Side-chain edits in a minibinder against a Lactobacillus Fic family protein

Target, a Fic family protein from Lactobacillus: MDLVKEYDRIVCESLCDKPGEIRSYPVRITGTDYKPGMPAIEKIEEVLQLAKEIDHPIKQGFYLFGHIARERWFNDGNKRTAQLVANHVFVQNNAAMLAVPVEERENFWHKLVEFYETGQQDDLNDFLYKTSIGIMPGGLTMEKTREIE

Starting binder: MSELEKLKEKAEKEMLELIKQGKGKEFLKVFEELINKLPEDQKKVMEKFYNWFKDFYDKHGDKKEFSGNMEIPIISVMAKLKLMQ

This is the structural model for those sequences.
């Protein structure tokens, strides 16, 4: 919990209302009618505990990305925080790095909206894996990572 | 704060600023200079991440539009480096 809060503080700096605090009011996501429910500390802690049980670092990072981004744990910075937490998992395990190329940003937004509206993450994960994930030398290879997926 | 810790903090600040400006070649140079000053075990790990950034910039070019995307992975890499002490 504390690390995820710290990452939201970092991405928000002085630009967000109550950086790093679990939100206490409703939010909207621009470009979709999907409305996240209110976050609950107990459910966030359950998600974090379940994430520790995921053996594969790429799957673990995507799992955390999806929950943070779609559930909107914070007042602001949720998408950037989700990316940073996923990258933290990848980097700590020498597995990969995630950066969305500028030419893929529109497609990324389309995949995000589909994920927000349906709750189905497979297409988003496949998109990110094909376009935006680079496997680290000496870590998990592209073939090994794909086999796990 | 040790001299090495000061070096890491200064380098991170410079790298993030260069990424924000879309100056990927200059970012890579600062990152390489930092790596050359690290203890061998940290150097070996950070060279792998440096190569990822270099390959990314070689493939996608050096453009300002990349700034927001690249801040995220370098924050994670520097967090790892600070934990390796």
């Amino acid at each position: 919990m504390d690390l995820v809060k710290e990452y939201d503080r970092i991405v928000c700096e002085s630009l967000c209302d109550k950086p790093g605090e679990i939100r206490s009011y409703p939010v909207r996501i621009t470009g979709t009618d999907y409305k996240p429910g209110m976050p609950a500390i107990e459910k966030i802690e359950e998600v974090l505990q379940l994430a520790k049980e995921i053996d594969h670092p790429i799957k673990q990072g995507f799992y955390l990305f999806g929950h943070i981004a779609r559930e909107r744990w914070f007042n602001d910075g949720n998408k950037r925080t989700a990316q940073l937490v996923a990258n933290h998992v990848f980097v700590q395990n020498n597995a990969a790095m995630l950066a969305v190329p500028v030419e893929e940003r529109e497609n990324f937004w389309h995949k995000l909206v589909e994920f927000y509206e349906t709750g189905q993450q497979d297409d988003l994960n496949d998109f990110l894996y094909k376009t935006s994930i680079g496997i680290m030398p000496g870590g998990l290879t592209m073939e090994k990572t794909r086999e796990i997926e | 704060m040790s001299e090495l810790e000061k070096l890491k903090e200064k380098a991170e600040k410079e790298m993030l600023e260069l990424i924000k400006q879309g100056k990927g070649k200059e970012f890579l140079k600062v990152f390489e200079e930092l790596i050359n000053k690290l203890p061998e075990d940290q150097k070996k790990v950070m060279e792998k991440f440096y190569n990822w950034f270099k390959d990314f910039y070689d493939k996608h070019g050096d453009k300002k539009e990349f700034s927001g995307n690249m801040e995220i992975p370098i924050i994670s890499v520097m967090a790892k480096l600070k934990l390796m002490q």

Every structure and effect described here is a prediction, and none rests on a binding measurement.

1. With the starting binder as the template, F49→Y in helix 3 left predicted binding essentially unchanged. The phenylalanine had rested against the target's V91, M97 and M136. Tyrosine kept that hydrophobic contact and added hydrogen bonds to target N94 and the V91 backbone, but binder K80 lost its own bond to N94 and its contact with target Q92. The new hydroxyl may simply have traded one polar interaction for another. The template kept F49.

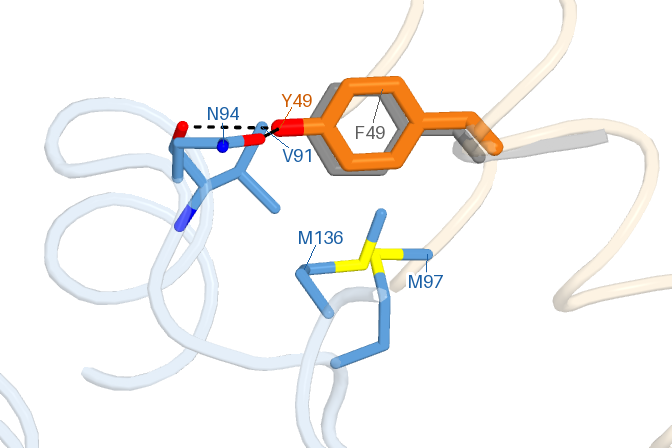
F49→Y beside target V91, N94, M97 and M136, with the old side chain in gray, the new one in orange and target residues in blue. Here and below, any dashes link polar atoms that lie close in one sampled model; the text goes by what most predictions agree on, which may be fewer bonds.

2. P73→V, in helix 4, reduced predicted binding. The proline had only grazed target N87, M97, L98 and A99. The mutant could not be placed reliably on the target, so there were no new contacts to interpret. One possibility is that a branched side chain needed more room than this spot offered.

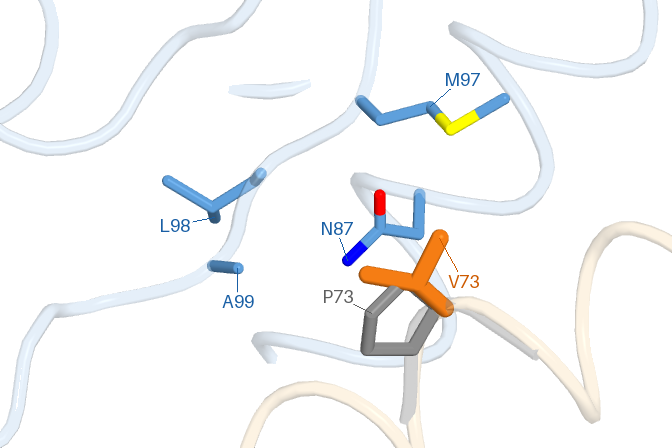
P73→V with target N87, M97, L98 and A99.

3. The helix 4 mutant I72→A was predicted to bind about as tightly as the template. Isoleucine had touched target Q83, L84 and N87, whereas alanine reached only L84, and binder S76 picked up a hydrogen bond to the backbone of target H88. Either the extra reach of isoleucine was worth little or the new bond offset its loss. The edit was not retained.

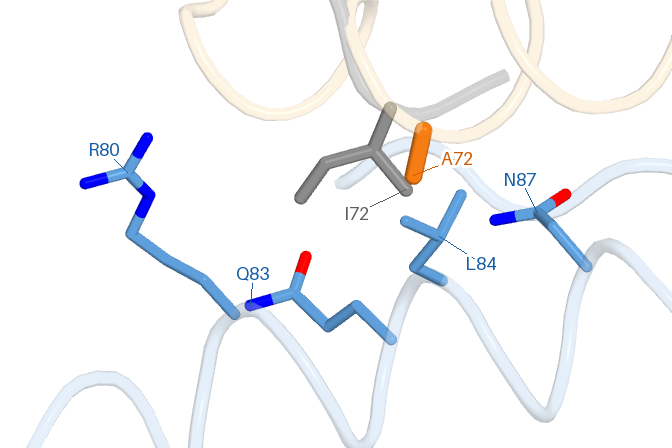
I72→A with target R80, Q83, L84 and N87.

4. F49→L gave a mutant predicted to bind more weakly. Leucine met the same target residues as phenylalanine, V91, M97 and M136, although binder V77 lost touch with V91. Having the same neighbours does not guarantee the same fit, and a smaller, branched side chain probably covered this patch less well than a flat ring.

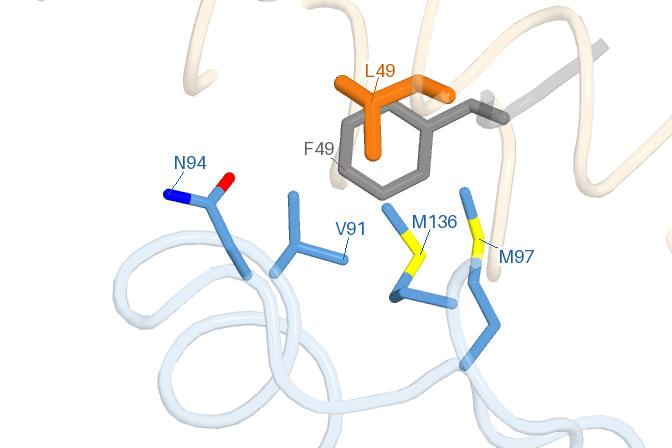
F49→L with target V91, N94, M97 and M136.

5. With P73→L, predicted binding was reduced. In place of proline's glancing contact with target N87 and the M97 to A99 stretch, there was no trustworthy model of the bound mutant. Taken with the valine result, this suggested that a lightly contacting residue need not mark a cavity waiting to be filled.

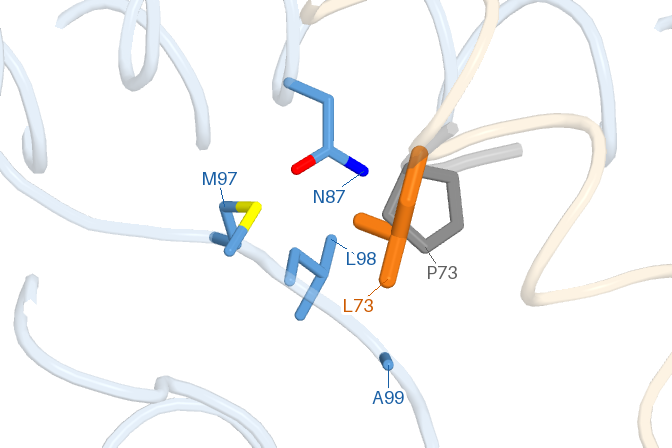
P73→L with target N87, M97, L98 and A99.

6. S76→A, in helix 4, improved predicted binding. Both side chains sat against target N87 and V91, and the only other difference was that binder I72 no longer touched N87, so the contacts did not explain the gain. Plausibly, alanine avoided burying a hydroxyl beside the nonpolar V91, and it also favors a helix more than serine does. This mutant became the template.

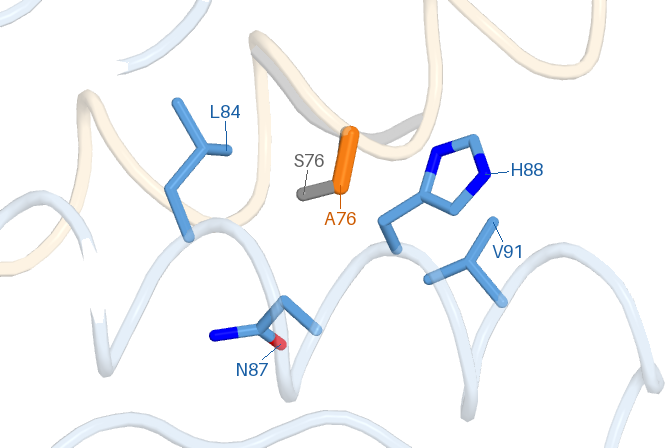
S76→A with target L84, N87, H88 and V91.

7. F49→L, made on the template carrying A76, reduced predicted binding. Leucine again lay against target V91, M97 and M136, and this time nothing was lost elsewhere. That made the lost binder V77 contact in mutant 4 a less likely explanation and pointed toward the fit of the side chain itself. Aromatic rings often pair well with methionine, which may matter on this patch.

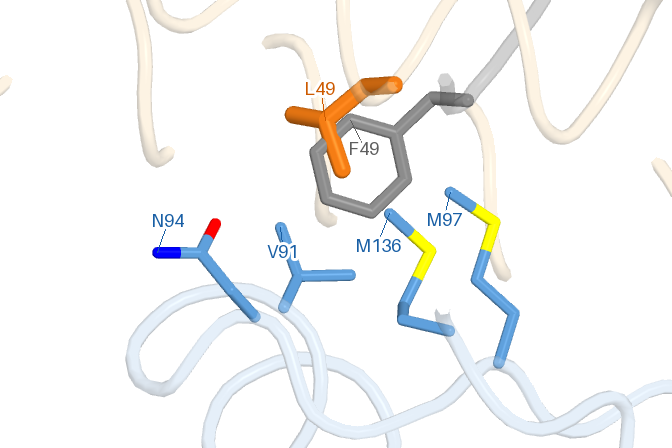
F49→L beside target V91, N94, M97 and M136.

8. The N69→Q mutant, edited in helix 4, was predicted to bind more tightly. Asparagine had hydrogen-bonded to the backbone of target V100. Glutamine preserved that bond, settled against V100 and formed another hydrogen bond to target Q83, while binder F56 and F66 both gained contact with target P101. The extra methylene apparently let the amide bridge a target loop and a target helix. The template now carried Q69 and A76.

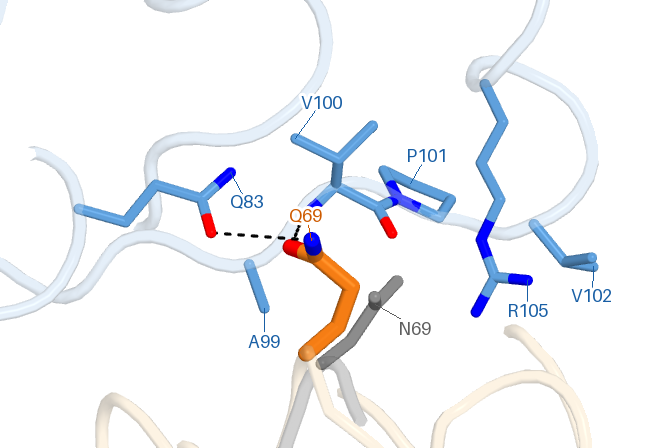
N69→Q with target Q83, A99, V100, P101, V102 and R105.

9. On the template with Q69 and A76, F49→L greatly reduced predicted binding. Leucine's partners were still target V91, M97 and M136, but farther along helix 3, binder F56 came away from target A99 and P101, and binder H60 also left P101. The ring at position 49 may have helped seat the whole helix, which would account for the larger penalty here.

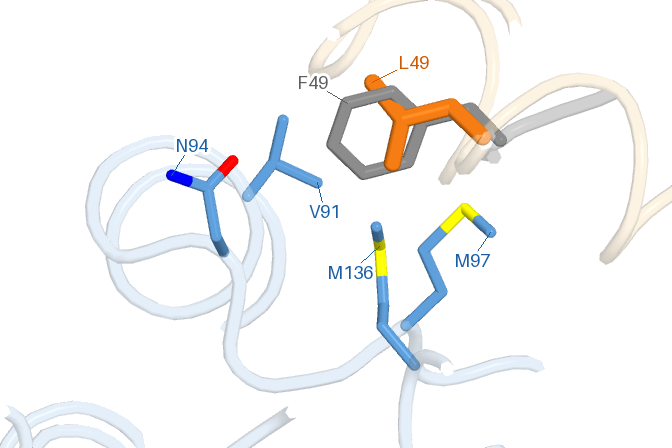
F49→L shown with target V91, N94, M97 and M136.

10. K80→H, in helix 4, was predicted to make binding much weaker. Lysine had lain along target V91 and Q92, hydrogen-bonding to their backbones and to N94. Histidine still touched V91 and Q92 and bonded to Q92, but the backbone and N94 bonds disappeared, as did the binder F56 and H60 contacts lost in mutant 9. A short, rigid, mostly neutral ring was probably a poor substitute for a flexible chain whose charged tip can donate to several oxygens.

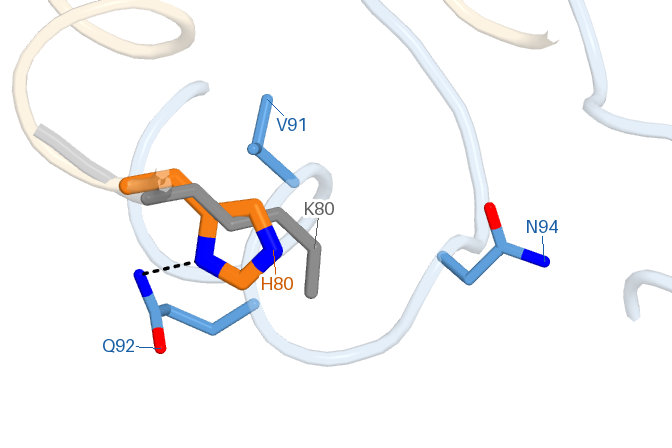
K80→H with target V91, Q92 and N94.

11. After I75→V in helix 4, predicted binding was reduced. Valine reached the same target residues, I10 and L84, with one carbon fewer. Elsewhere, binder W52 lost its hydrogen bond to the backbone of target G134, and binder V77 gained contact with target M97. Looser filling of the space by I10 and L84 was a reasonable explanation, though the contacts alone did not establish it.

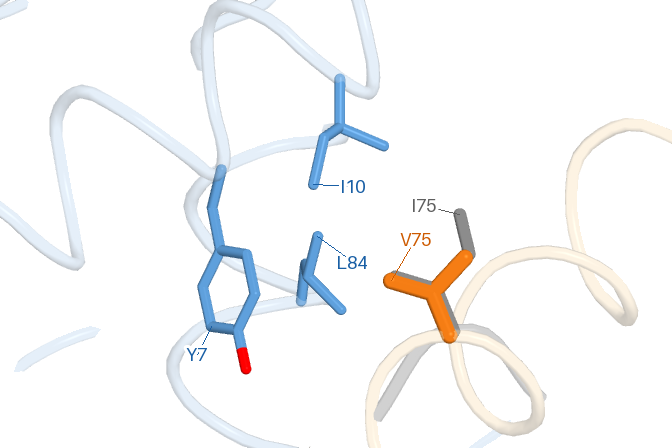
I75→V with target Y7, I10 and L84.

12. The V77→A mutant was predicted to bind far more weakly. From helix 4, valine had pressed against target V91, whereas alanine hardly reached either V91 or M97. Binder I72 regained contact with target N87, which did not compensate. Removing two methyl groups likely left a gap over the same hydrophobic patch that binder F49 used.

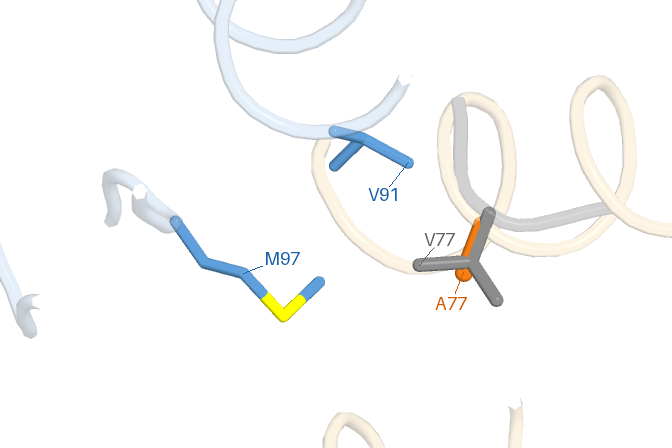
V77→A with target V91 and M97.

13. A76→Y sharply reduced predicted binding. Tyrosine added target H88 and M97 to alanine's partners, N87 and V91, but the binder shifted on the target. Its F53 lost target M97, its F56 lost target A99 and P101, and its E9 came close to the similarly charged target E13. New contacts from binder G68 and Q69 did not make up the difference. The ring seemed too bulky to fit without displacing the rest of the interface.

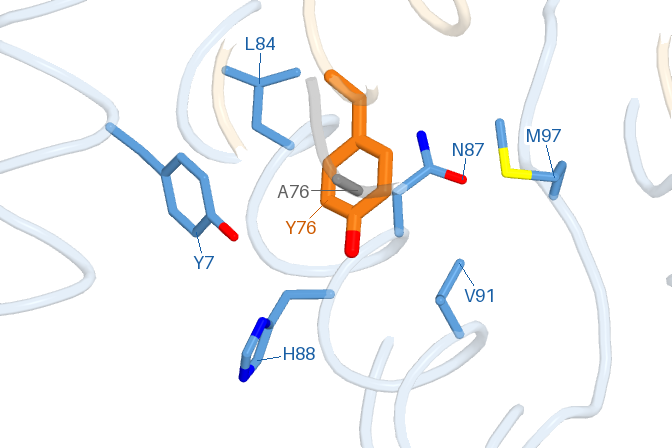
A76→Y with target Y7, L84, N87, H88, V91 and M97.

14. With Q69→Y, the binder was predicted to bind much more weakly. Tyrosine leaned on target V100, V102 and R105 but made neither of glutamine's hydrogen bonds, to target Q83 and the V100 backbone. The backbone of binder E65 also lost its bond to R105, and binder F56 parted from target A99 and P101. The position appeared to reward a well-placed amide more than added surface.

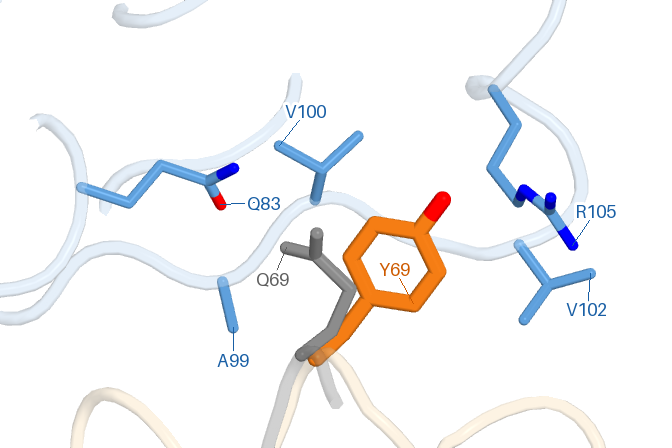
Q69→Y with target Q83, A99, V100, V102 and R105.

15. P73→A made no appreciable difference to predicted binding. Like proline, alanine only brushed the target, here at N87 and M97. Small changes elsewhere went both ways: binder Q69 and V77 gained contacts, binder I75 lost one, and binder W52 and K80 each gave up a hydrogen bond to the target backbone. Set beside valine and leucine, this suggested that compactness mattered more than the proline ring itself. The template kept P73.

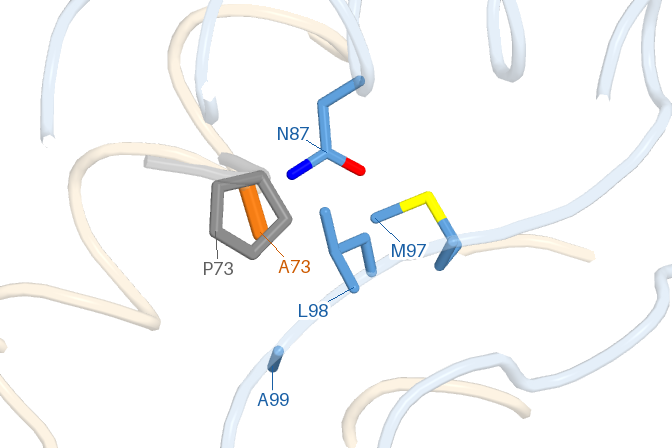
P73→A with target N87, M97, L98 and A99.

16. F49→W reduced predicted binding by a wide margin. Tryptophan spread beyond target V91, M97 and M136 to N94 and A96. However, binder W52 lost its contact with M136 and its bond to the target G134 backbone, and binder F56 lost target A99. The double ring may have crowded its helix 3 neighbours. With tyrosine tolerated and leucine penalized, a single aromatic ring looked like the best fit.

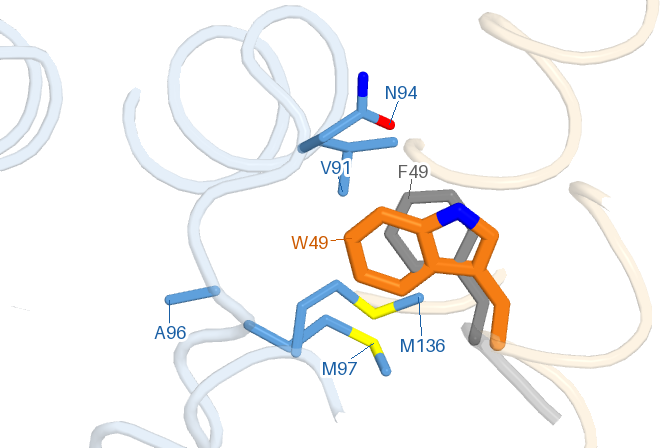
F49→W with target V91, N94, A96, M97 and M136.

17. The helix 4 mutant F66→N was predicted to bind far more tightly. Phenylalanine had rested on target P101 and V102. Asparagine gave up P101, stayed against V102 and hydrogen-bonded to its backbone. Binder W52 gained target L98 while losing its bond to G134, and binder V77 gained target M97. V102 lies at the start of a target helix, where backbone NH groups often lack partners, so a small polar side chain may have satisfied a group that the ring could not. The edit was kept.

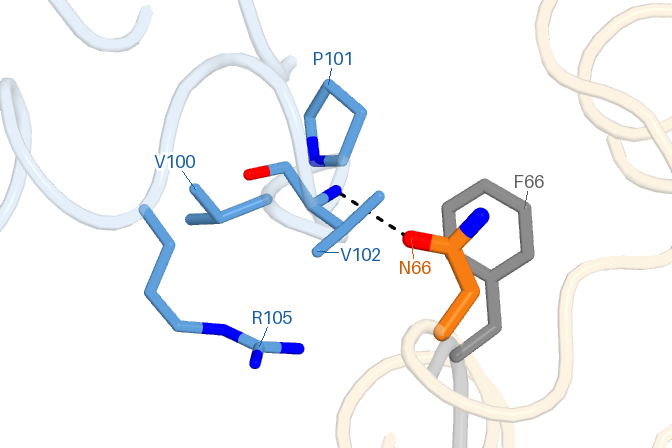
F66→N with target V100, P101, V102 and R105.

The best design overall carried F66→N/N69→Q/S76→A, and its predicted binding was greatly improved over the starting binder, with a confidently modelled interface.

Final binder: MSELEKLKEKAEKEMLELIKQGKGKEFLKVFEELINKLPEDQKKVMEKFYNWFKDFYDKHGDKKENSGQMEIPIIAVMAKLKLMQ

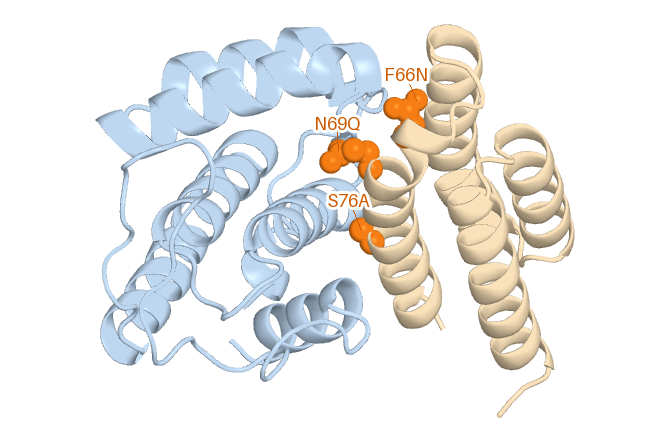
The whole final complex, with the target in pale blue, the binder in pale orange and the side chains from F66→N/N69→Q/S76→A as orange spheres.

For this target, the predictions favor a binder that closely covers the hydrophobic patch of V91, M97 and M136. In the final model, binder F49, W52 and F53 did this from helix 3, and A76 and V77 from helix 4. Position 49 did best with phenylalanine or tyrosine, and position 77 with valine's bulk over alanine's. Against target I10 and L84, binder position 75 preferred isoleucine to valine, whereas binder I72 could be trimmed with little effect in the starting design.

Around that core, the predictions favor polar side chains that can reach the target's backbone: binder N66 for target V102, binder Q69 for target V100 and the side chain of Q83, and binder K80 for the region of target Q92 and N94. They also favor small residues facing target N87, namely alanine at binder position 76 and proline or alanine at 73.

The choices to avoid in the binder are leucine or tryptophan at 49, valine or leucine at 73, histidine at 80, phenylalanine at 66, and tyrosine at 69 or 76. Several of the large rings touched more of the target yet reduced predicted binding, so a side chain is best judged by what it preserves across the whole interface as well as by what it adds.